Designing a nanobody against a Tissierellia S4 domain-containing protein

The target was an S4 domain-containing protein from Tissierellia, with this sequence: MRLDKFLKVSRIIKRRTVAKDAVVNGFIKLNGNPAKPGSEVKLGDVISFESNRGNSKFVVIGLTQKDEAYVRMANENE

The starting nanobody, numbered sequentially along its chain, was: QVQLQESGGGLVQAGGSLRLSCAASGTLSDDAIMGWYRQAPGKQREWVAGILGPEIIGYADFVKGRFTISRDNAKNTVFLQMNSLKPEDTAVYYCNRIGGGPGRPLGPWGKGTQVTVSS

Predicted structure:
Amino acid sequence: MRLDKFLKVSRIIKRRTVAKDAVVNGFIKLNGNPAKPGSEVKLGDVISFESNRGNSKFVVIGLTQKDEAYVRMANENE
Amino acid sequence: QVQLQESGGGLVQAGGSLRLSCAASGTLSDDAIMGWYRQAPGKQREWVAGILGPEIIGYADFVKGRFTISRDNAKNTVFLQMNSLKPEDTAVYYCNRIGGGPGRPLGPWGKGTQVTVSS
């Protein structure tokens, strides 16, 4: 699944066009690295961004609406 | 049509602090990406910081933890808190909406606000 779509369906970012712009402008890291809107998201990938409350990290645990959830919070060691 | 007005600039000694404001004349959407840029004399305008919604943020590498971007949707305003200012931070600072490409502004530039840091 494209990263920009994943950010929308997982509700990390409300609108897909905004998700695309956020990724292009470097707000979103994939496995600790800069990403592209079309980067492939796989199970076990880590999505992260900075906020005024600190770094947020999510582990990808689902890729379809049939999964119980798309992400979980990352552990301290992830 | 949303208009943006920068304020809060001034003259400050090195090591000092300033708080810049970016007030919008209309309602900004909750998920609009807003950014600060700066332009020193004879230099290209460069991106400084950006904020998406209330919590997702990004900074240029030269900021190195000295600046903090924030947003107050109730007041329709974006802020840039600048601490530990250096003479190389001297520039006109602008805000704009971000979209399309890396640090790409979506609207026309305003007058900006002058920040001058003396050594």

Every structure and every effect on binding described here came from computation, and none was measured.

The first round tried L52G in the binder's CDR2, and it ranked far worse than the starting design. Leu52 had rested against the target's Ile13 and Val18, and with glycine there the nanobody could not be placed reliably. Removing the side chain probably left that hydrophobic patch uncovered.

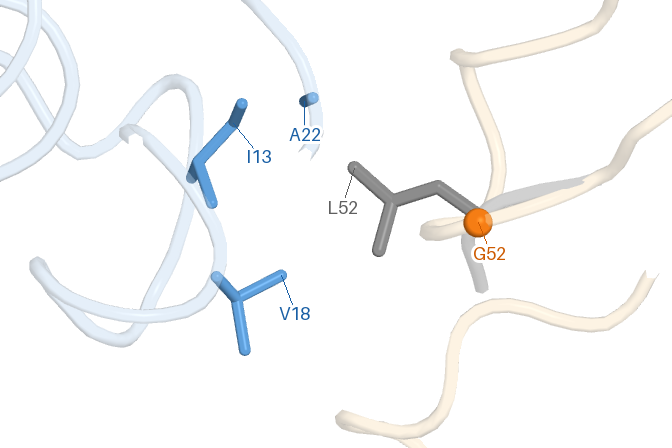
L52G overlaid on the earlier pose, with the old side chain in gray, the new residue in orange and target Ile13, Val18 and Ala22 in blue. Here and below, any dashes link polar atoms that lie close in one sampled model; the text follows the consensus of the predictions, so the two can differ.

Round two, D31Y/I57D/G100L/P102L, scored far below the starting design, which remained the current lead. The binder's Asp31 had formed a salt bridge with target Arg15, Ile57 had lain along target residues Glu50 to Asn52, and Gly100 and Pro102 had met target Asp21 and Val24. No dependable complex emerged, and the blame could not be assigned to one mutation.

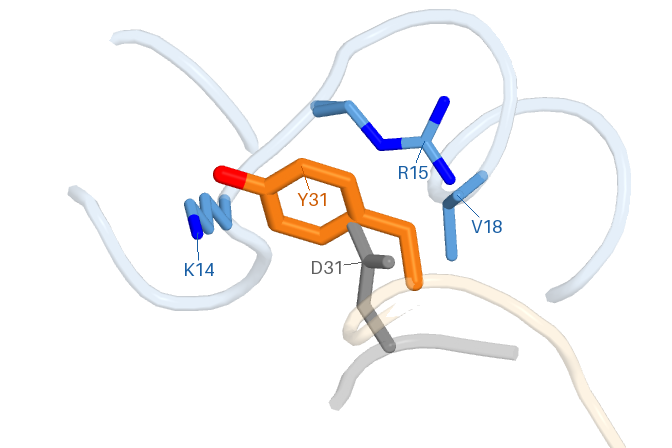
D31Y overlaid on the earlier pose, beside target Lys14, Arg15 and Val18.

Next came P54D in CDR2, which left predicted binding about the same and was not kept. The proline had only grazed target Asn52, and the aspartate found no lasting partner, so little was lost or gained.

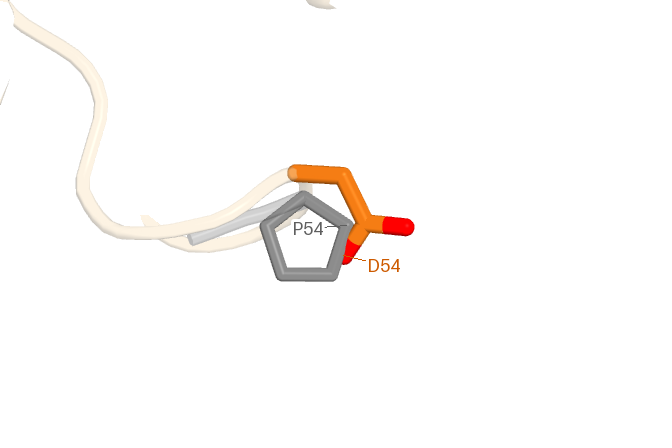
P54D, with no target residue near enough to be drawn.

In round four, I33T/I56W/P102L/G103S was predicted to diminish binding sharply. The binder's Ile33 and Ile56 had both touched target Phe27, with Ile56 also reaching Ile13 and Phe49, while Pro102 and Gly103 had met target Val24 and Asn25. The variant had no convincing placement. Tryptophan may have been too bulky for that hydrophobic site, but any of the four could have contributed.

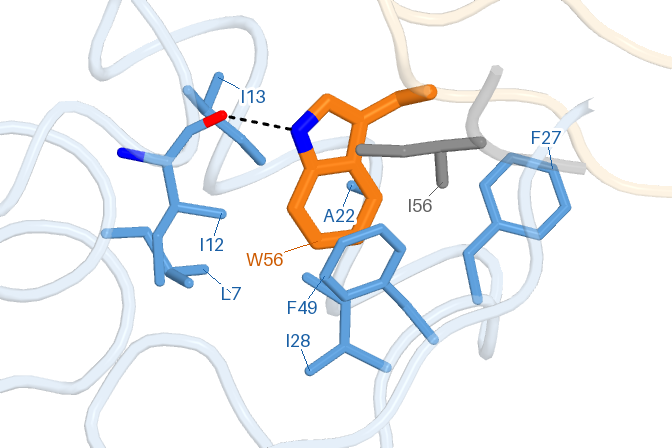
I56W among target residues including Ile13, Phe27 and Phe49.

Round five, P54Y/E55D/G101S/P105L, ranked level with the current lead and was set aside. In CDR2, Tyr54 and Asp55 gained backbone hydrogen bonds to target Asn52, and Asp55 paired with target Arg53. In CDR3, Ser101 lost the glycine's hydrogen bond to target Asn25, and position 105 still had no steady partner. Gains and losses may have cancelled.

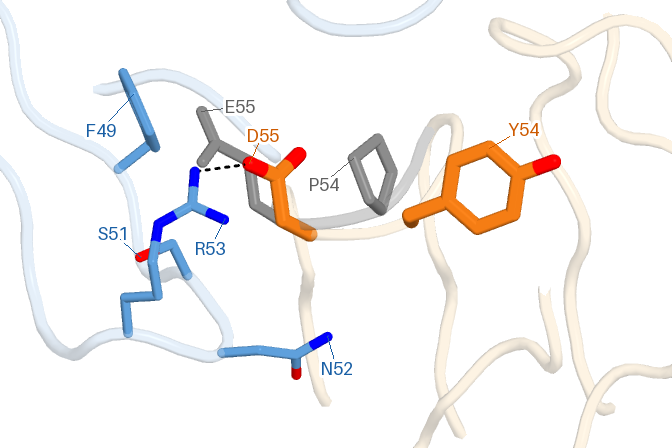
E55D and P54Y near target Phe49, Ser51, Asn52 and Arg53.

With D31P in CDR1, round six ranked far worse. Asp31 had paired with target Arg15 and leaned on Val18, and the variant yielded no trustworthy binding mode. Proline both removes the charge and constrains the backbone, and either effect could have mattered.

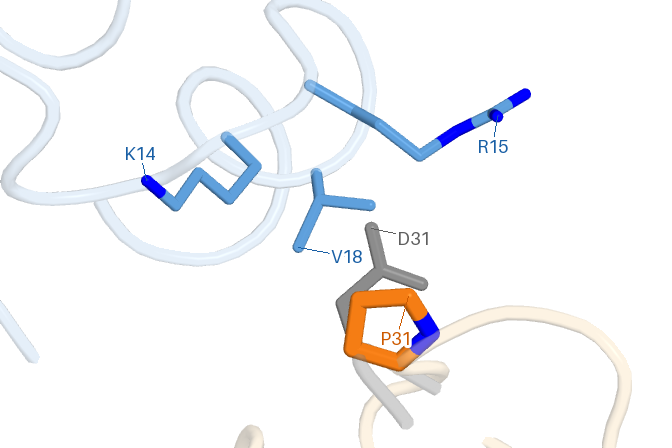
D31P beside target Lys14, Arg15 and Val18.

Round seven tested I33S, also in CDR1, and scored below the current lead. Isoleucine had packed against target Val18, Asp21 and Phe27, whereas serine offered only a hydrogen bond to Asp21. The binder's Leu52 also shifted from target Ile13 and Val18 to Asp21 and Ala22, and its Gly100 lost a hydrogen bond. A polar contact apparently could not replace the hydrophobic bulk.

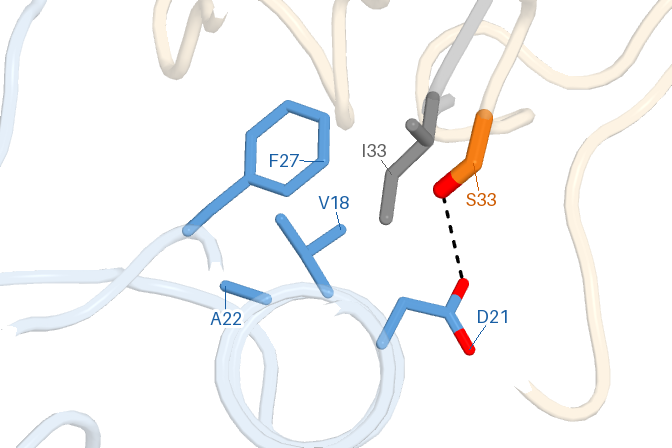
I33S with target Val18, Asp21, Ala22 and Phe27.

In round eight, G103A in CDR3 was predicted to boost binding, and the variant became the current lead. Alanine made the same backbone hydrogen bond to target Asn25 as glycine had, so the contacts did not explain the gain. One possibility is that alanine steadied a glycine-rich loop.

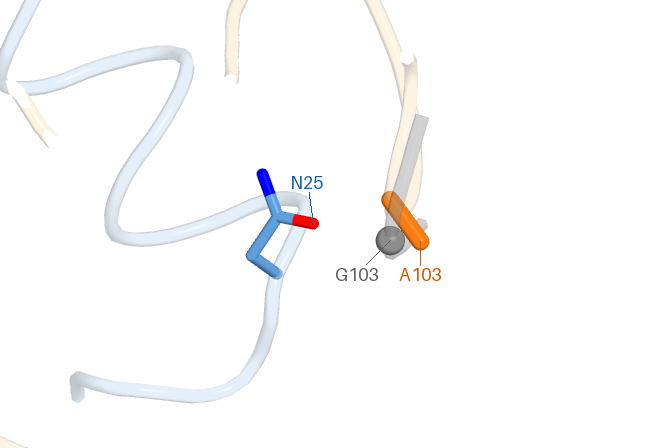
G103A next to target Asn25.

Round nine added I57T to that design, scored about the same and was not retained. Threonine preserved the backbone-to-backbone hydrogen bond with target Glu50 but gave up isoleucine's packing against Glu50 and Ser51. That suggested the packing was dispensable at this CDR2 position.

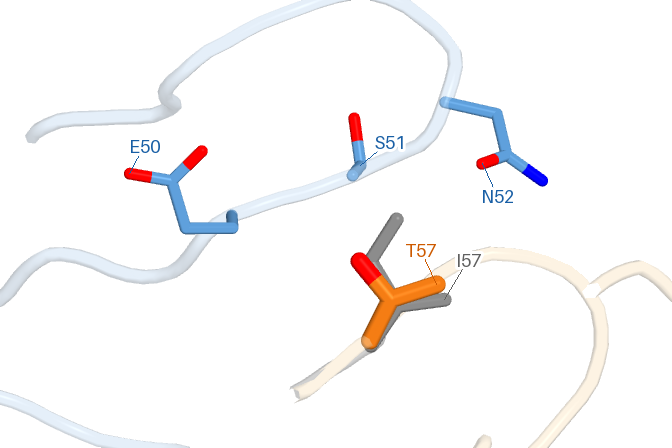
I57T alongside target Glu50, Ser51 and Asn52.

At the same position, I57H ranked worse in round ten. Histidine kept isoleucine's contacts and added a hydrogen bond to the backbone of target Ser51, so the local picture offered no explanation. Over in CDR3, however, Gly101 lost its hydrogen bond to target Asn25, which may have been part of the cost.

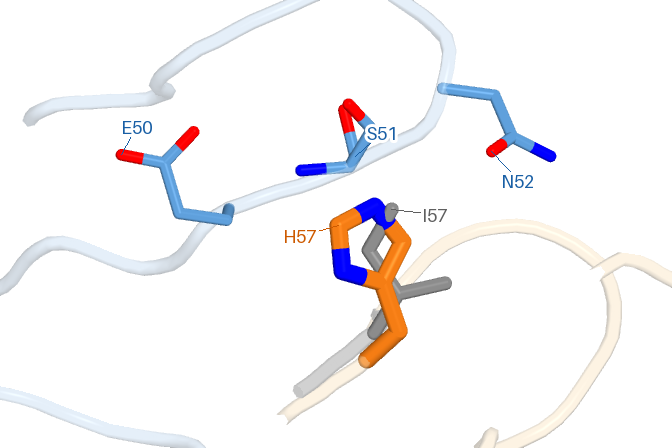
I57H alongside target Glu50, Ser51 and Asn52.

Round eleven, P102F in CDR3, was predicted to bind far worse. Proline had sat against target Val24, while phenylalanine merely brushed Asn25. The binder also lost the bond from Gly101 to target Asn25 and the contact of Leu52 with target Phe27. Proline's rigid ring may have held a loop shape that the larger aromatic residue could not.

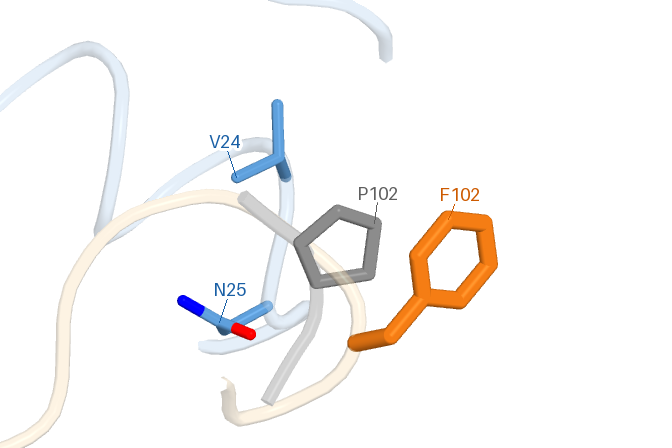
P102F near target Val24 and Asn25.

Round twelve brought G58N in CDR2, which scored above the current lead and replaced it. Glycine had scarcely reached target Phe27. Asparagine packed against that ring and hydrogen-bonded to the backbone of target Asn25 and Gly26. An amide is well suited to exposed backbone groups, and these gains seemingly outweighed the loss of contacts from the binder's Trp47 to target Phe27 and from its Leu52 to target Ile13.

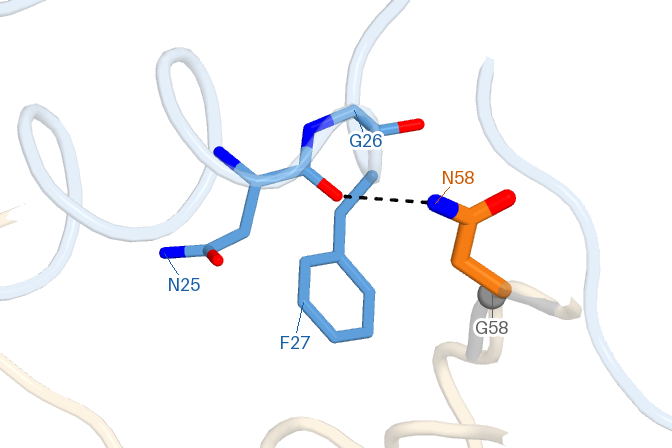
G58N with target Asn25, Gly26 and Phe27.

In round thirteen, I33L/P54D/I57T/L106P ranked better, and all four mutations were carried forward. Leu33 maintained the packing against target Asp21 and Phe27, and the backbone of Asp54 bonded to target Asn52. Thr57 kept only the backbone bond to target Glu50, and position 106 had no stable contact before or after.

Elsewhere, the binder's Leu52 regained target Ile13, its Glu55 paired backbones with target Asn52, and its Ile98 reached target Asn25, although some other contacts disappeared. P54D and I57T had each been neutral alone in earlier designs, so the gain could have come from the other two or from the combination.

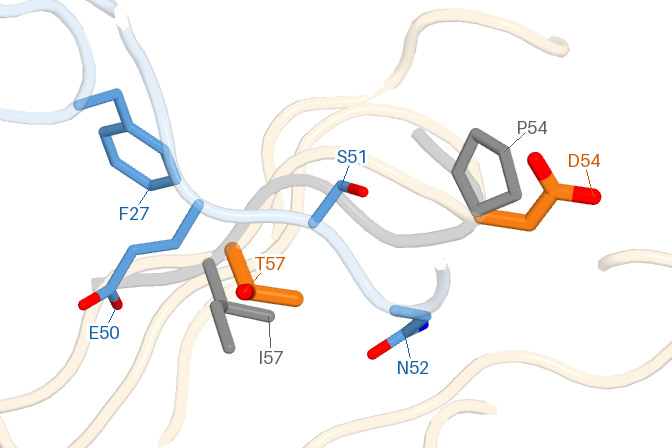
I57T and P54D with target Phe27, Glu50, Ser51 and Asn52.

Round fourteen, L52H/N58S/Y59R/G100L, scored far below the new lead. No reliable complex was modelled. Tyr59 and Gly100 had hardly touched the target, whereas Leu52 had covered target Ile13 and Val18, and Asn58 had engaged target Asn25 through Phe27. Losing those two side chains was a plausible cause, though the round isolated neither.

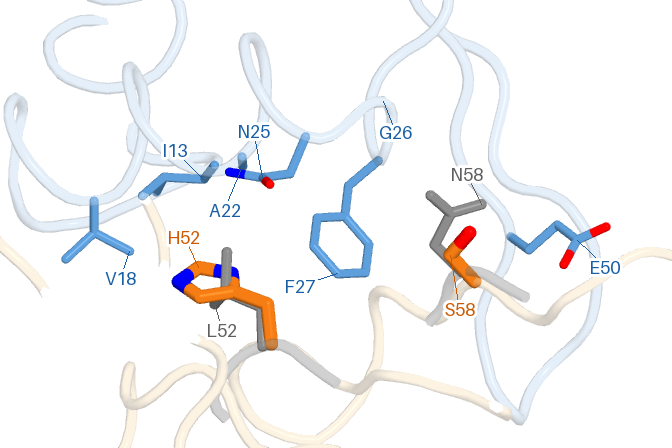
L52H and N58S amid target residues including Ile13, Val18, Asn25 and Phe27.

In round fifteen, I98D in CDR3 was predicted to diminish binding greatly. Isoleucine had lain against target Asn25 and Phe27, and aspartate held on to neither. The binder's Gly99 also lost its backbone bond to target Asn25, and its Arg104 lost a salt bridge to target Asp21. A carboxylate was presumably a poor partner for the aromatic ring.

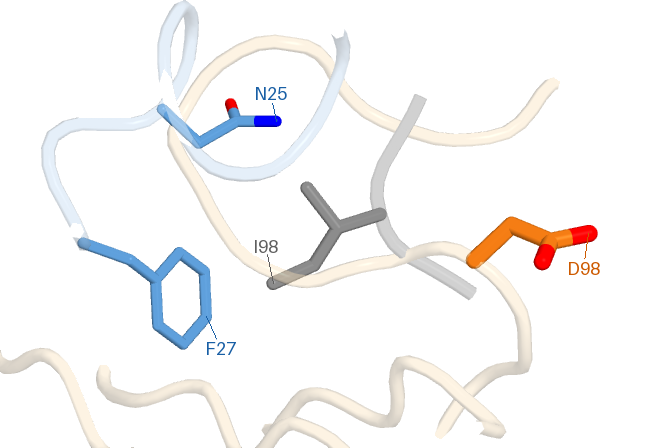
I98D beside target Asn25 and Phe27.

Round sixteen tried I98S, which also ranked far worse. Serine made no persistent contact, and the binder lost both the Gly99 bond and a salt bridge from its Asp30 to target Lys14, although its Gly101 bonded to target Asn25 again. Since an uncharged residue fared badly too, the shared problem was probably the missing hydrophobic side chain.

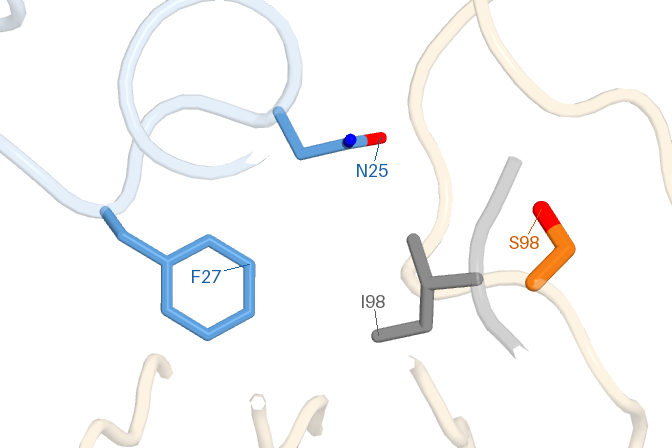
I98S beside target Asn25 and Phe27.

With L33R in CDR1, round seventeen was predicted to bind far worse. Leucine had packed against target Asp21 and Phe27. Arginine could in principle have paired with that aspartate, yet the nanobody found no credible placement. Most likely a long, charged side chain did not fit beside Phe27.

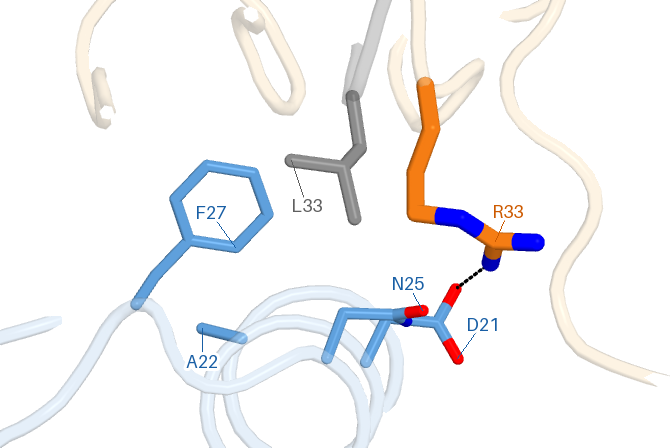
L33R with target Asp21, Ala22, Asn25 and Phe27.

The best design overall came from round thirteen. It carried I33L/P54D/I57T/G58N/G103A/L106P and ranked far better than the start, with a confidently predicted interface.

Its sequence was: QVQLQESGGGLVQAGGSLRLSCAASGTLSDDALMGWYRQAPGKQREWVAGILGDEITNYADFVKGRFTISRDNAKNTVFLQMNSLKPEDTAVYYCNRIGGGPARPPGPWGKGTQVTVSS

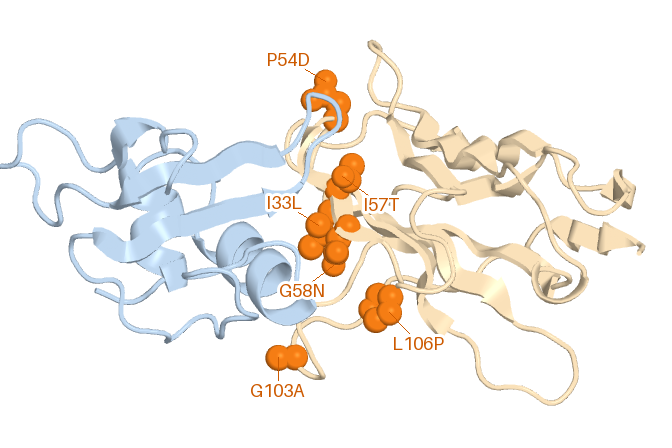
The whole final complex, with the target in pale blue, the binder in pale orange and side chains that differ from the start as orange spheres.

So what did this target want from a binder? The predictions favored medium-sized aliphatic side chains over its Ile13, Val18, Phe27 and Phe49, supplied by leucine or isoleucine at binder position 33 together with Leu52, Ile56 and Ile98. Around that core, they favored Asn58 reaching the backbone of target Asn25 and Gly26, and Pro102 and Ala103 in CDR3. In the best model, the binder's acidic Asp30, Asp31 and Glu55 met target Lys14, Arg15 and Arg53, and its Arg104 met target Asp21. The CDR2 backbone paired with target Glu50 and Asn52, and either threonine or isoleucine served at position 57.

The predictions argued against shrinking binder positions 33, 52 or 98, against arginine at 33 or aspartate at 98, and against proline at 31, histidine at 57 or phenylalanine at 102. An extra hydrogen bond was no guarantee of better predicted binding, least of all when it replaced hydrophobic packing.